# Binding a Bacterial Ribosomal Protein: Mutations in a Nanobody, Trial by Trial

The target is the bacterial small ribosomal subunit protein uS17.

Target sequence: MSKIMSDTTNPEATPERNLRKSREGVVVSNKMNKTIVIAIVERIRHQKYEKFITRTKKLYAHDETNSAQIGDRVRVMETRPLSKLKRWRVIEILERAK

Starting nanobody, each chain numbered sequentially from its first residue: QVQLQESGGGLVQAGGSLRLSCAASGRTSGLALMGWFRQAPGKEREFVTAIDWNDGSTNYADSVKGRFTISRDNAKNTAYLQMNSLKPEDTAVYYCAGLALLSPYSLALKFYWGQGTQVTVSS

In silico complex, binder last:
């Protein structure tokens, strides 16, 4: 049975498809085997007069091939938790550093 | 675009201190994060520290915690890295890095890099 999120949408029409999210970020650490840390910018829809407020966050992502390097811009996709902190997976290296 | 101008580096004896500066100019309104990476000879570039440009929160690599302090001056769009209790293994080229939105209407991020400054810690 899939779980329906609390109050984001009407519960009557929330199948589990389209639930995976993607983010773009920049690699800030790749010291761990098959794990990178990326910095992302989030928009927080809070007040209407400016549309959003930005914040930076760190995400832990799985990098199966150990191919992402510090400074690379990457796209990651939400995945089932691979560990306590690792809930993302690298799906694309968008731009190499330099 | 963002331009980063670094200053500060040099030669110092183990146990000494240095202060690096990195001034941002250009389109700084989309600046989200500033910090430093470093690259020692024969090694990969590694994260050292960063400060969130909006809320001021900081992050440090484990190897520098307690010895390095990052700060900022909003009026000057400048980040500072105070490096205390320096060790020979801190020897590296230090690169200032800024993370910024490519445009006001985009979620795309880009790192902008300074030219690098040499820090040499002699024993």
């Amino acid at each position: 049975m899939s779980k329906i999120m609390s109050d984001t949408t009407n519960p009557e029409a929330t199948p589990e498809r389209n639930l995976r999210k993607s983010r773009e970020g920049v690699v800030v650490s790749n010291k761990m085997n098959k794990t990178i840390v990326i910095a992302i910018v989030e928009r927080i829809r809070h007040q209407k007069y400016e549309k959003f407020i930005t914040r930076t966050k760190k995400l832990y992502a799985h990098d199966e091939t150990n191919s992402a390097q510090i400074g690379d811009r990457v796209r990651v996709m939400e995945t089932r938790p691979l560990s306590k902190l690792k809930r993302w997976r690298v799906i694309e290296i968008l731009e190499r550093a330099k | 675009q963002v331009q980063l101008q670094e200053s500060g580096g040099g030669l110092v004896q183990a146990g000494g201190s240095l202060r690096l500066s990195c001034a941002a100019s250009g389109r700084t309104s989309g600046l989200a994060l500033m910090g430093w990476f470093r690259q020692a000879p024969g090694k990969e570039r590694e994260f050292v520290t960063a400060i969130d440009w909006n809320d001021g929160s900081t992050n440090y690599a484990d190897s520098v915690k307690g010895r390095f302090t990052i700060s900022r001056d909003n009026a000057k769009n400048t980040a500072y890295l105070q490096m205390n209790s320096l060790k020979p293994e801190d020897t590296a080229v230090y690169y200032c890095a800024g993370l910024a939105l490519l445009s006001p209407y985009s979620l795309a991020l880009k790192f902008y890099w300074g030219q690098g400054t040499q820090v040499t810690v002699s024993s």

Every structure and every verdict on binding below is a prediction drawn from a modelled interface, not a measurement.

## 1. Asn54 to Thr, Leu109 to Tyr, Phe111 to Pro

In the Asn54 to Thr, Leu109 to Tyr, Phe111 to Pro variant, the predicted bond with the target was weaker than in the baseline, here the starting nanobody, which was kept. In that baseline, binder Asn54, in CDR2, only grazed target Thr54. In CDR3, Leu109 lay against target Ile40 and Val41, and Phe111 covered Val26, Val28 and Gly71. The variant's modelled complex was too uncertain to yield new contacts. One plausible cause is that proline offers less hydrophobic surface than phenylalanine, but the three mutations were not separated.

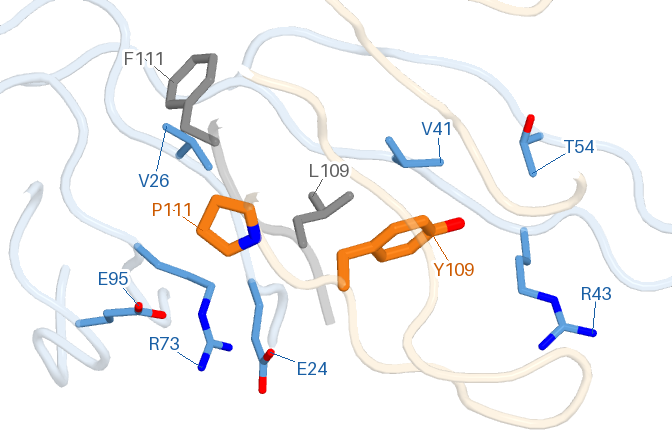
Close-up of Leu109 to Tyr and Phe111 to Pro, with the old side chains gray, the new ones orange and target residues, including Val26, Val41 and Arg73, blue. These views use one predicted model apiece and draw its polar contacts as dashes; the text follows the consensus of the predictions, so the two can differ.

## 2. Asp52 to Arg, Asn59 to Met, Phe111 to Tyr

Predicted binding by the Asp52 to Arg, Asn59 to Met, Phe111 to Tyr variant trailed that of the baseline, which stayed in place. Binder Asp52, in CDR2, had hydrogen-bonded to target Thr56, including its backbone. Nearby Asn59 made only slight contact with target Lys58, while Phe111 sat on Val26, Val28 and Gly71. No reliable placement emerged for the replacements. Arginine at 52 probably suited this site poorly, since it brought positive charge close to the target's own Arg55 and Lys58.

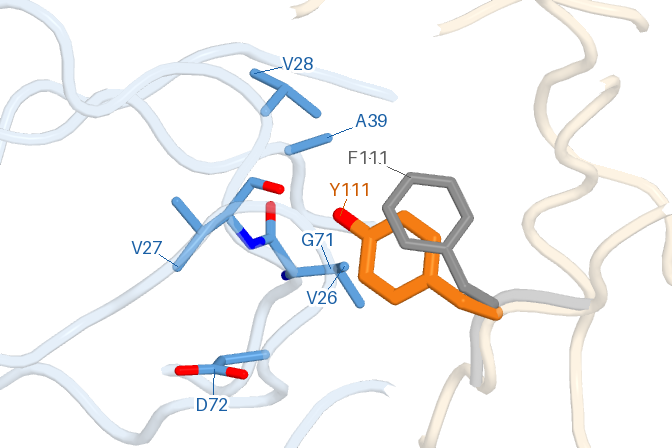
Close-up of Phe111 to Tyr, laid onto the earlier design's pose, with target Val26, Val28, Ala39 and Gly71.

## 3. Leu99 to Tyr, Leu107 to Ile, Leu109 to Met

With Leu99 to Tyr, Leu107 to Ile and Leu109 to Met, the binder was predicted to hold the target less tightly, so the baseline stood. All three leucines belonged to CDR3: Leu99 touched target Val26, Leu107 lay along Arg43, and Leu109 met Ile40 and Val41. The model could not settle the variant's contacts. Tyrosine's extra bulk at 99 may have been hard to fit, though the trial could not single out any one mutation.

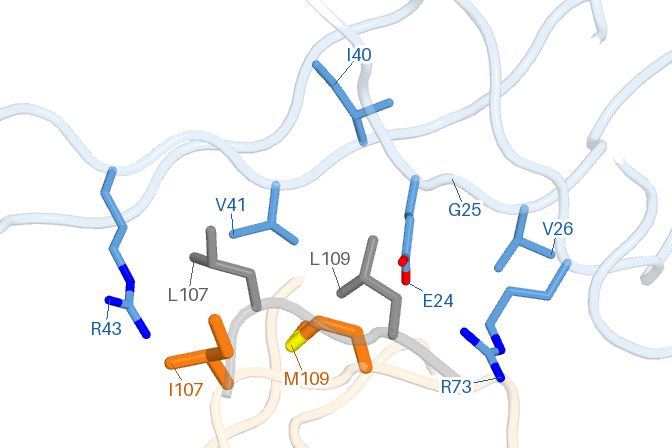
Close-up of Leu109 to Met and Leu107 to Ile, laid onto the earlier design's pose, with target Val26, Ile40, Val41 and Arg43.

## 4. Leu109 to Ile

In the Leu109 to Ile variant, the predicted bond with the target was far stronger than in the baseline, and this variant became the new baseline. The binder's CDR3 leucine had rested on target Ile40 and Val41. Isoleucine kept both contacts and added Gly25 and Val26. The two side chains are equally greasy and the same size, so the gain probably came from isoleucine's different shape, which brought it against more of this hydrophobic patch.

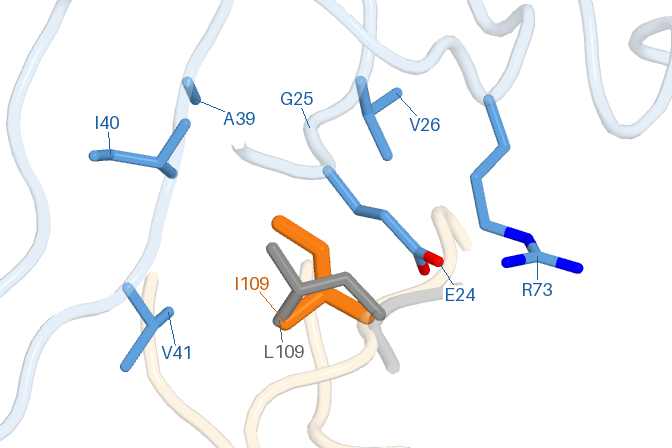
Close-up of Leu109 to Ile, with target Gly25, Val26, Ile40 and Val41.

## 5. Gly30 to Ser, Asn59 to Glu, Ile109 to Ser

Predicted binding by the Gly30 to Ser, Asn59 to Glu, Ile109 to Ser variant surpassed that of the baseline, and all three mutations were carried forward. Position 30, in the binder's CDR1, had no steady contact before or after. Glu59 formed a salt bridge with target Lys58, where asparagine had made only slight contact. Ser109 gave up most of isoleucine's hydrophobic contact, while binder Ala32 and Leu99 both gained contact with target Val41. The new charge pairing may have helped, but the trial did not isolate it.

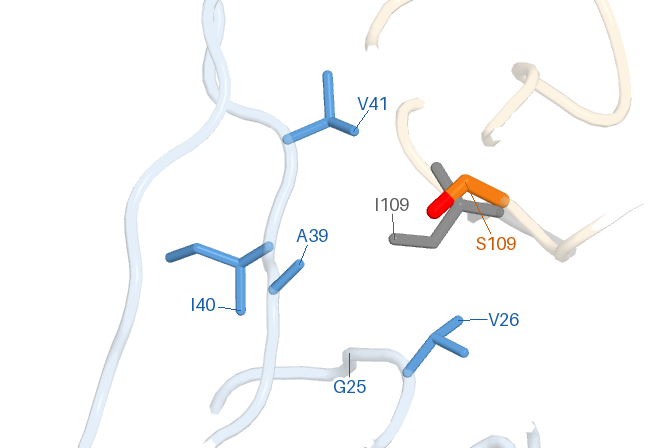
Close-up of Ile109 to Ser, with target Gly25, Val26, Ile40 and Val41.

## 6. Ala32 to Tyr, Asn54 to Phe, Leu107 to Gly

With Ala32 to Tyr, Asn54 to Phe and Leu107 to Gly, the binder was predicted to hold the target far less tightly, and the baseline was retained. There, CDR1 residue Ala32 touched target Val41, Asn54 hydrogen-bonded to Thr54, including its backbone, and Leu107 lay across Val41, Glu42 and Arg43. The variant's own contacts could not be modelled with confidence. Phenylalanine's side chain cannot hydrogen-bond as asparagine's does, which may account for part of the loss.

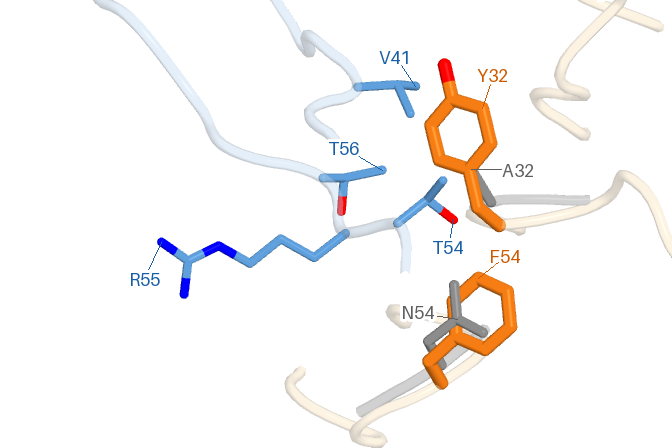
Close-up of Ala32 to Tyr and Asn54 to Phe, laid onto the earlier design's pose, with target Val41, Thr54, Arg55 and Thr56.

## 7. Asp55 to Gly

In the Asp55 to Gly variant, the predicted bond with the target was about as strong as in the baseline, which was left unchanged. This CDR2 position had no steady contact with the target, either as aspartate or as glycine. With no interaction there to lose, a neutral result was unsurprising.

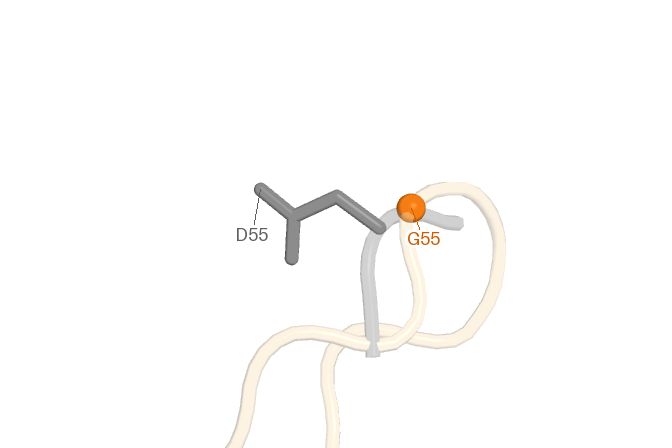
Close-up of Asp55 to Gly, where no target residue is close enough to be drawn.

## 8. Asn54 to Asp, Lys110 to Tyr, Phe111 to Leu

Predicted binding by the Asn54 to Asp, Lys110 to Tyr, Phe111 to Leu variant trailed far behind that of the baseline, which was kept. Binder Asn54 had hydrogen-bonded to target Thr54. In CDR3, Lys110 had formed a salt bridge with Glu95 and lain against Arg73, while Phe111 covered Val26 and Val28. The replacements had no dependable modelled position. Tyrosine carries no positive charge to pair with Glu95, a likely contributor among the three.

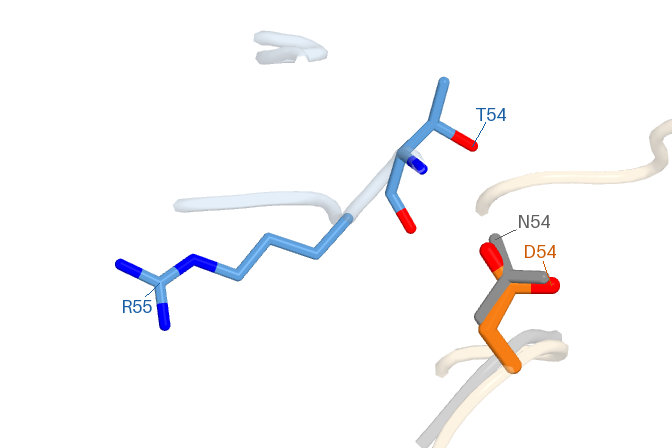
Close-up of Asn54 to Asp, laid onto the earlier design's pose, with target Thr54 and Arg55.

## 9. Asp52 to Gln, Leu102 to Asp, Pro104 to Asp

With Asp52 to Gln, Leu102 to Asp and Pro104 to Asp, the binder was predicted to hold the target far less tightly, and the baseline remained. Gln52 kept a hydrogen bond to target Thr56 but lost the one to its backbone. In CDR3, Asp102 still only brushed Arg73, whereas Asp104 gained a salt bridge with Arg43. Elsewhere, binder Leu33 lost Thr56, Phe37 lost Val28, and Asn54 lost a hydrogen bond to Thr54. The new charge pair apparently did not make up for these losses.

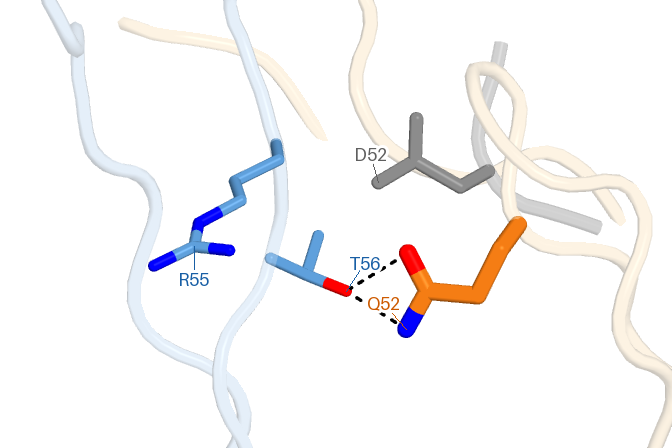
Close-up of Asp52 to Gln, with target Arg55 and Thr56.

## 10. Asp52 to His, Leu99 to Phe, Ser109 to Trp

In the Asp52 to His, Leu99 to Phe, Ser109 to Trp variant, the predicted bond with the target was far weaker than in the baseline, which held its place. Binder Asp52 had hydrogen-bonded to target Thr56, Leu99 had sat on Val26 and Val41, and Ser109 had lightly touched Val26, Val41 and Arg73. No clear binding arrangement was found for the variant. Tryptophan is far larger than serine, so crowding is a reasonable suspicion, though not an isolated cause.

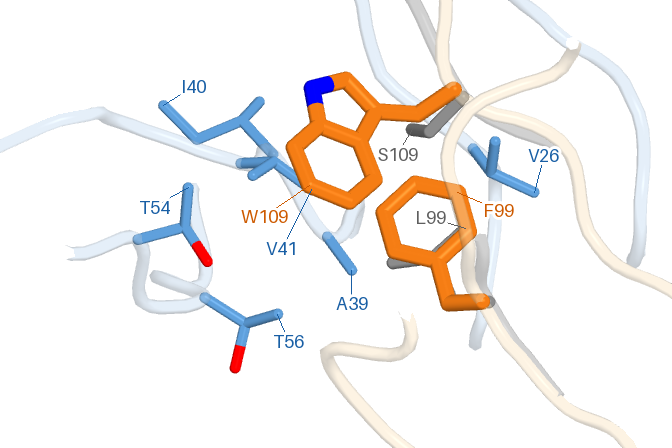
Close-up of Leu99 to Phe and Ser109 to Trp, laid onto the earlier design's pose, with target Val26, Ile40, Val41 and Thr56.

## 11. Asp55 to Gly, Ser109 to Ile, Phe111 to Met

Predicted binding by the Asp55 to Gly, Ser109 to Ile, Phe111 to Met variant surpassed that of the baseline, and all three mutations were carried forward. Ile109 again lay on target Val26, Ile40 and Val41. Met111 kept Val26 and reached Gly71, but lost Val28. Binder Trp113, in the framework, gained Ile70, while Ala32 and Leu99 lost their firm contact with Val41. Since Asp55 to Gly had been neutral alone, the gain probably came from positions 109 and 111, perhaps through the restored hydrophobic contact at 109.

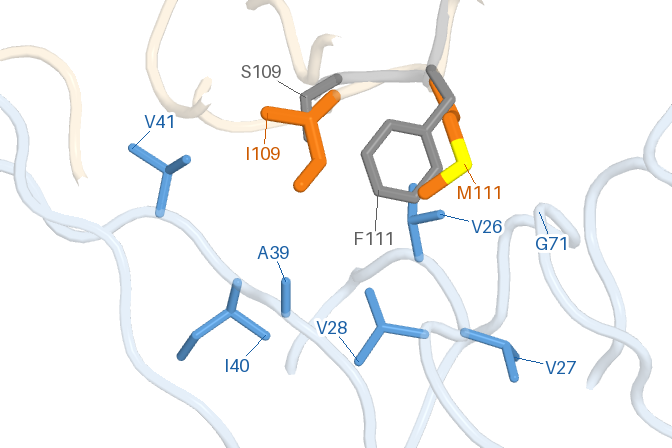
Close-up of Ser109 to Ile and Phe111 to Met, with target Val26, Val28, Ile40, Val41 and Gly71.

## 12. Ala32 to Asn, Glu59 to Gln, Lys110 to Met

With Ala32 to Asn, Glu59 to Gln and Lys110 to Met, the binder was predicted to hold the target far less tightly, and the baseline stayed. Asn32 actually gained contacts, touching target Val41 and hydrogen-bonding to Thr54. Gln59 still lay against Lys58 but lost the salt bridge, and Met110 lost the one with Glu95. The missing charge at 110 may have mattered most, though the mutations came together.

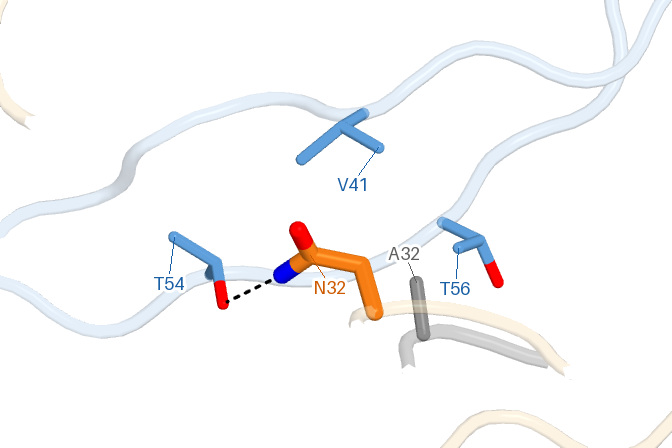
Close-up of Ala32 to Asn, with target Val41, Thr54 and Thr56.

## 13. Leu99 to Arg, Leu102 to Trp, Leu107 to Tyr

In the Leu99 to Arg, Leu102 to Trp, Leu107 to Tyr variant, the predicted bond with the target was far weaker than in the baseline, which was kept. Binder Leu99 had rested on target Val26, Leu102 had only skimmed Arg73, and Leu107 had covered Val41 and Arg43. The new contacts could not be determined. A charged arginine was probably a poor replacement for a leucine lying against a valine.

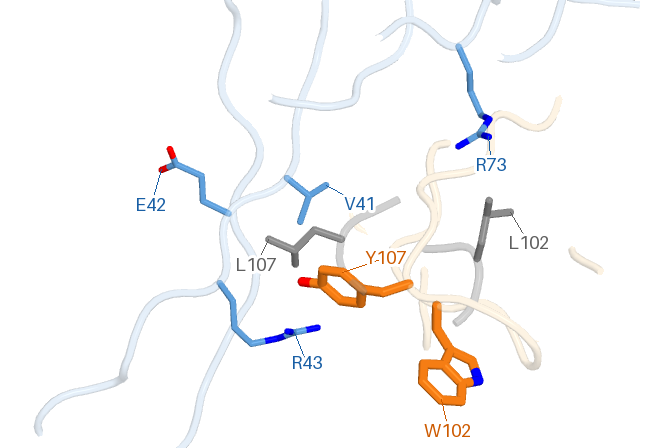
Close-up of Leu107 to Tyr and Leu102 to Trp, laid onto the earlier design's pose, with target Val41, Glu42, Arg43 and Arg73.

## 14. Asp52 to Glu, Pro104 to Asp, Leu107 to Thr

Predicted binding by the Asp52 to Glu, Pro104 to Asp, Leu107 to Thr variant trailed that of the baseline, which was retained. Glu52 kept its hydrogen bond to the backbone of target Thr56, Asp104 gained one from its own backbone to Arg43, and Thr107 still touched Val41, Glu42 and Arg43. However, binder Asn54 lost its hydrogen bonds to Thr54. Glutamate's greater length may have disturbed this corner of the interface.

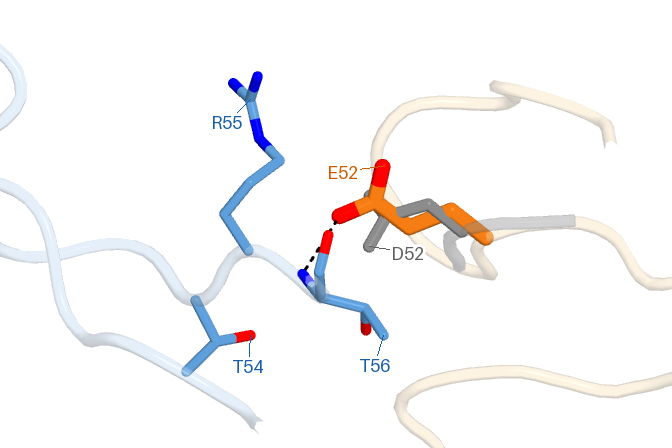
Close-up of Asp52 to Glu, with target Thr54, Arg55 and Thr56.

## 15. Asn54 to Lys, Leu101 to Phe, Ile109 to Leu

With Asn54 to Lys, Leu101 to Phe and Ile109 to Leu, the binder was predicted to hold the target far less tightly, and the baseline stood. Lys54 merely brushed target Thr54, without asparagine's hydrogen bonds. Phe101 widened its contact from Val41 to Arg43 and Thr54. Leu109 kept Val41 but lost Val26 and Ile40, while its backbone hydrogen-bonded to Arg73. Lost hydrogen bonds at 54 and lost hydrophobic contact at 109 probably both contributed.

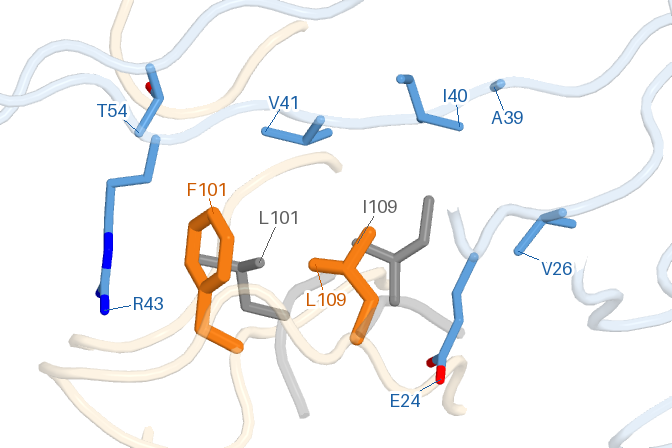
Close-up of Ile109 to Leu and Leu101 to Phe, with target Val26, Ile40, Val41, Arg43 and Thr54.

## 16. Glu59 to Ser

In the Glu59 to Ser variant, the predicted bond with the target was about as strong as in the baseline, which was left unchanged. Binder Glu59 had formed a salt bridge with target Lys58, and Ser59 replaced it with a hydrogen bond. At this position, either polar interaction seemed to serve equally well.

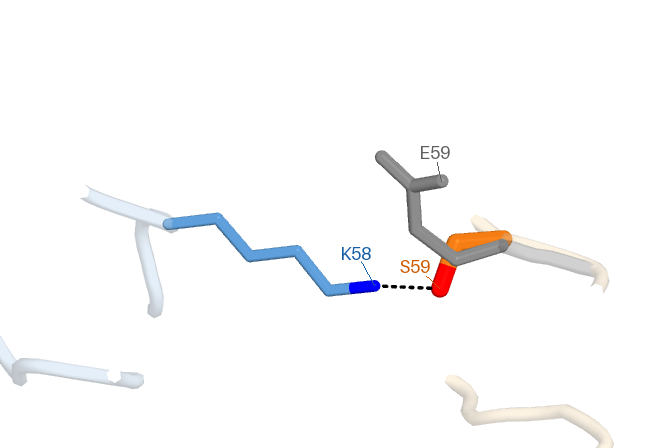
Close-up of Glu59 to Ser, with target Lys58.

## 17. Asp52 to Ser

Predicted binding by the Asp52 to Ser variant trailed far behind that of the baseline, which was kept. Asp52 had hydrogen-bonded to target Thr56 and lain against Arg55, but Ser52 made only slight contact with Thr54, Arg55 and Thr56. The modelled pose shifted, costing binder Glu46 its salt bridge with Lys31 and Asn54 its hydrogen bond to the backbone of Thr54. Serine is shorter and uncharged, so it probably could not replace aspartate's interactions here.

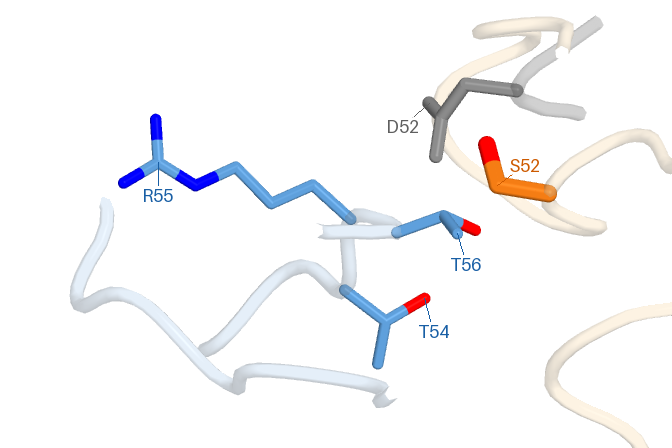
Close-up of Asp52 to Ser, with target Thr54, Arg55 and Thr56.

## The final design

The best design was the baseline set in trial 11, predicted to bind far more strongly than the starting nanobody, with moderate confidence in its modelled interface. It carried Gly30 to Ser, Asp55 to Gly, Asn59 to Glu, Leu109 to Ile and Phe111 to Met.

Final nanobody: QVQLQESGGGLVQAGGSLRLSCAASGRTSSLALMGWFRQAPGKEREFVTAIDWNGGSTEYADSVKGRFTISRDNAKNTAYLQMNSLKPEDTAVYYCAGLALLSPYSLAIKMYWGQGTQVTVSS

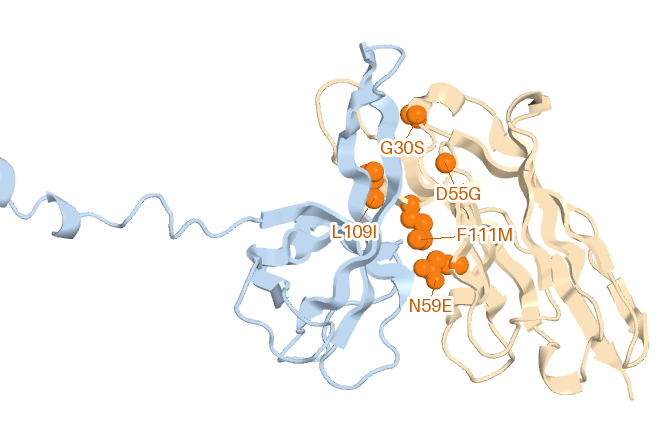
The whole final complex, with the target pale blue, the binder pale orange and the side chains that differ from the start shown as orange spheres.

## What this target wants from a binder

The predictions favored a hydrophobic CDR3 surface flanked by polar and charged contacts. At binder position 109, isoleucine was the clearest gain over leucine against target Val26, Ile40 and Val41. Serine there also appeared in an improved design, but only alongside other mutations. Methionine at 111 belonged to the best design, though its own effect was never isolated.

Aspartate at 52 had the firmest support: serine alone cost much of the predicted binding, and every other replacement came in a weaker combination. Asparagine at 54, which hydrogen-bonded to target Thr54, and lysine at 110, which paired with Glu95, also seemed worth keeping, but their replacements were tested only in groups. Position 59 tolerated glutamate or serine facing Lys58, and position 55 accepted glycine.

The predictions advised against positive charge at 52, and more tentatively against bulky or charged residues at 99 and changes to leucine at 107. They also warned against counting contacts alone: aspartate at 104 reached target Arg43 twice, each time in a weaker design.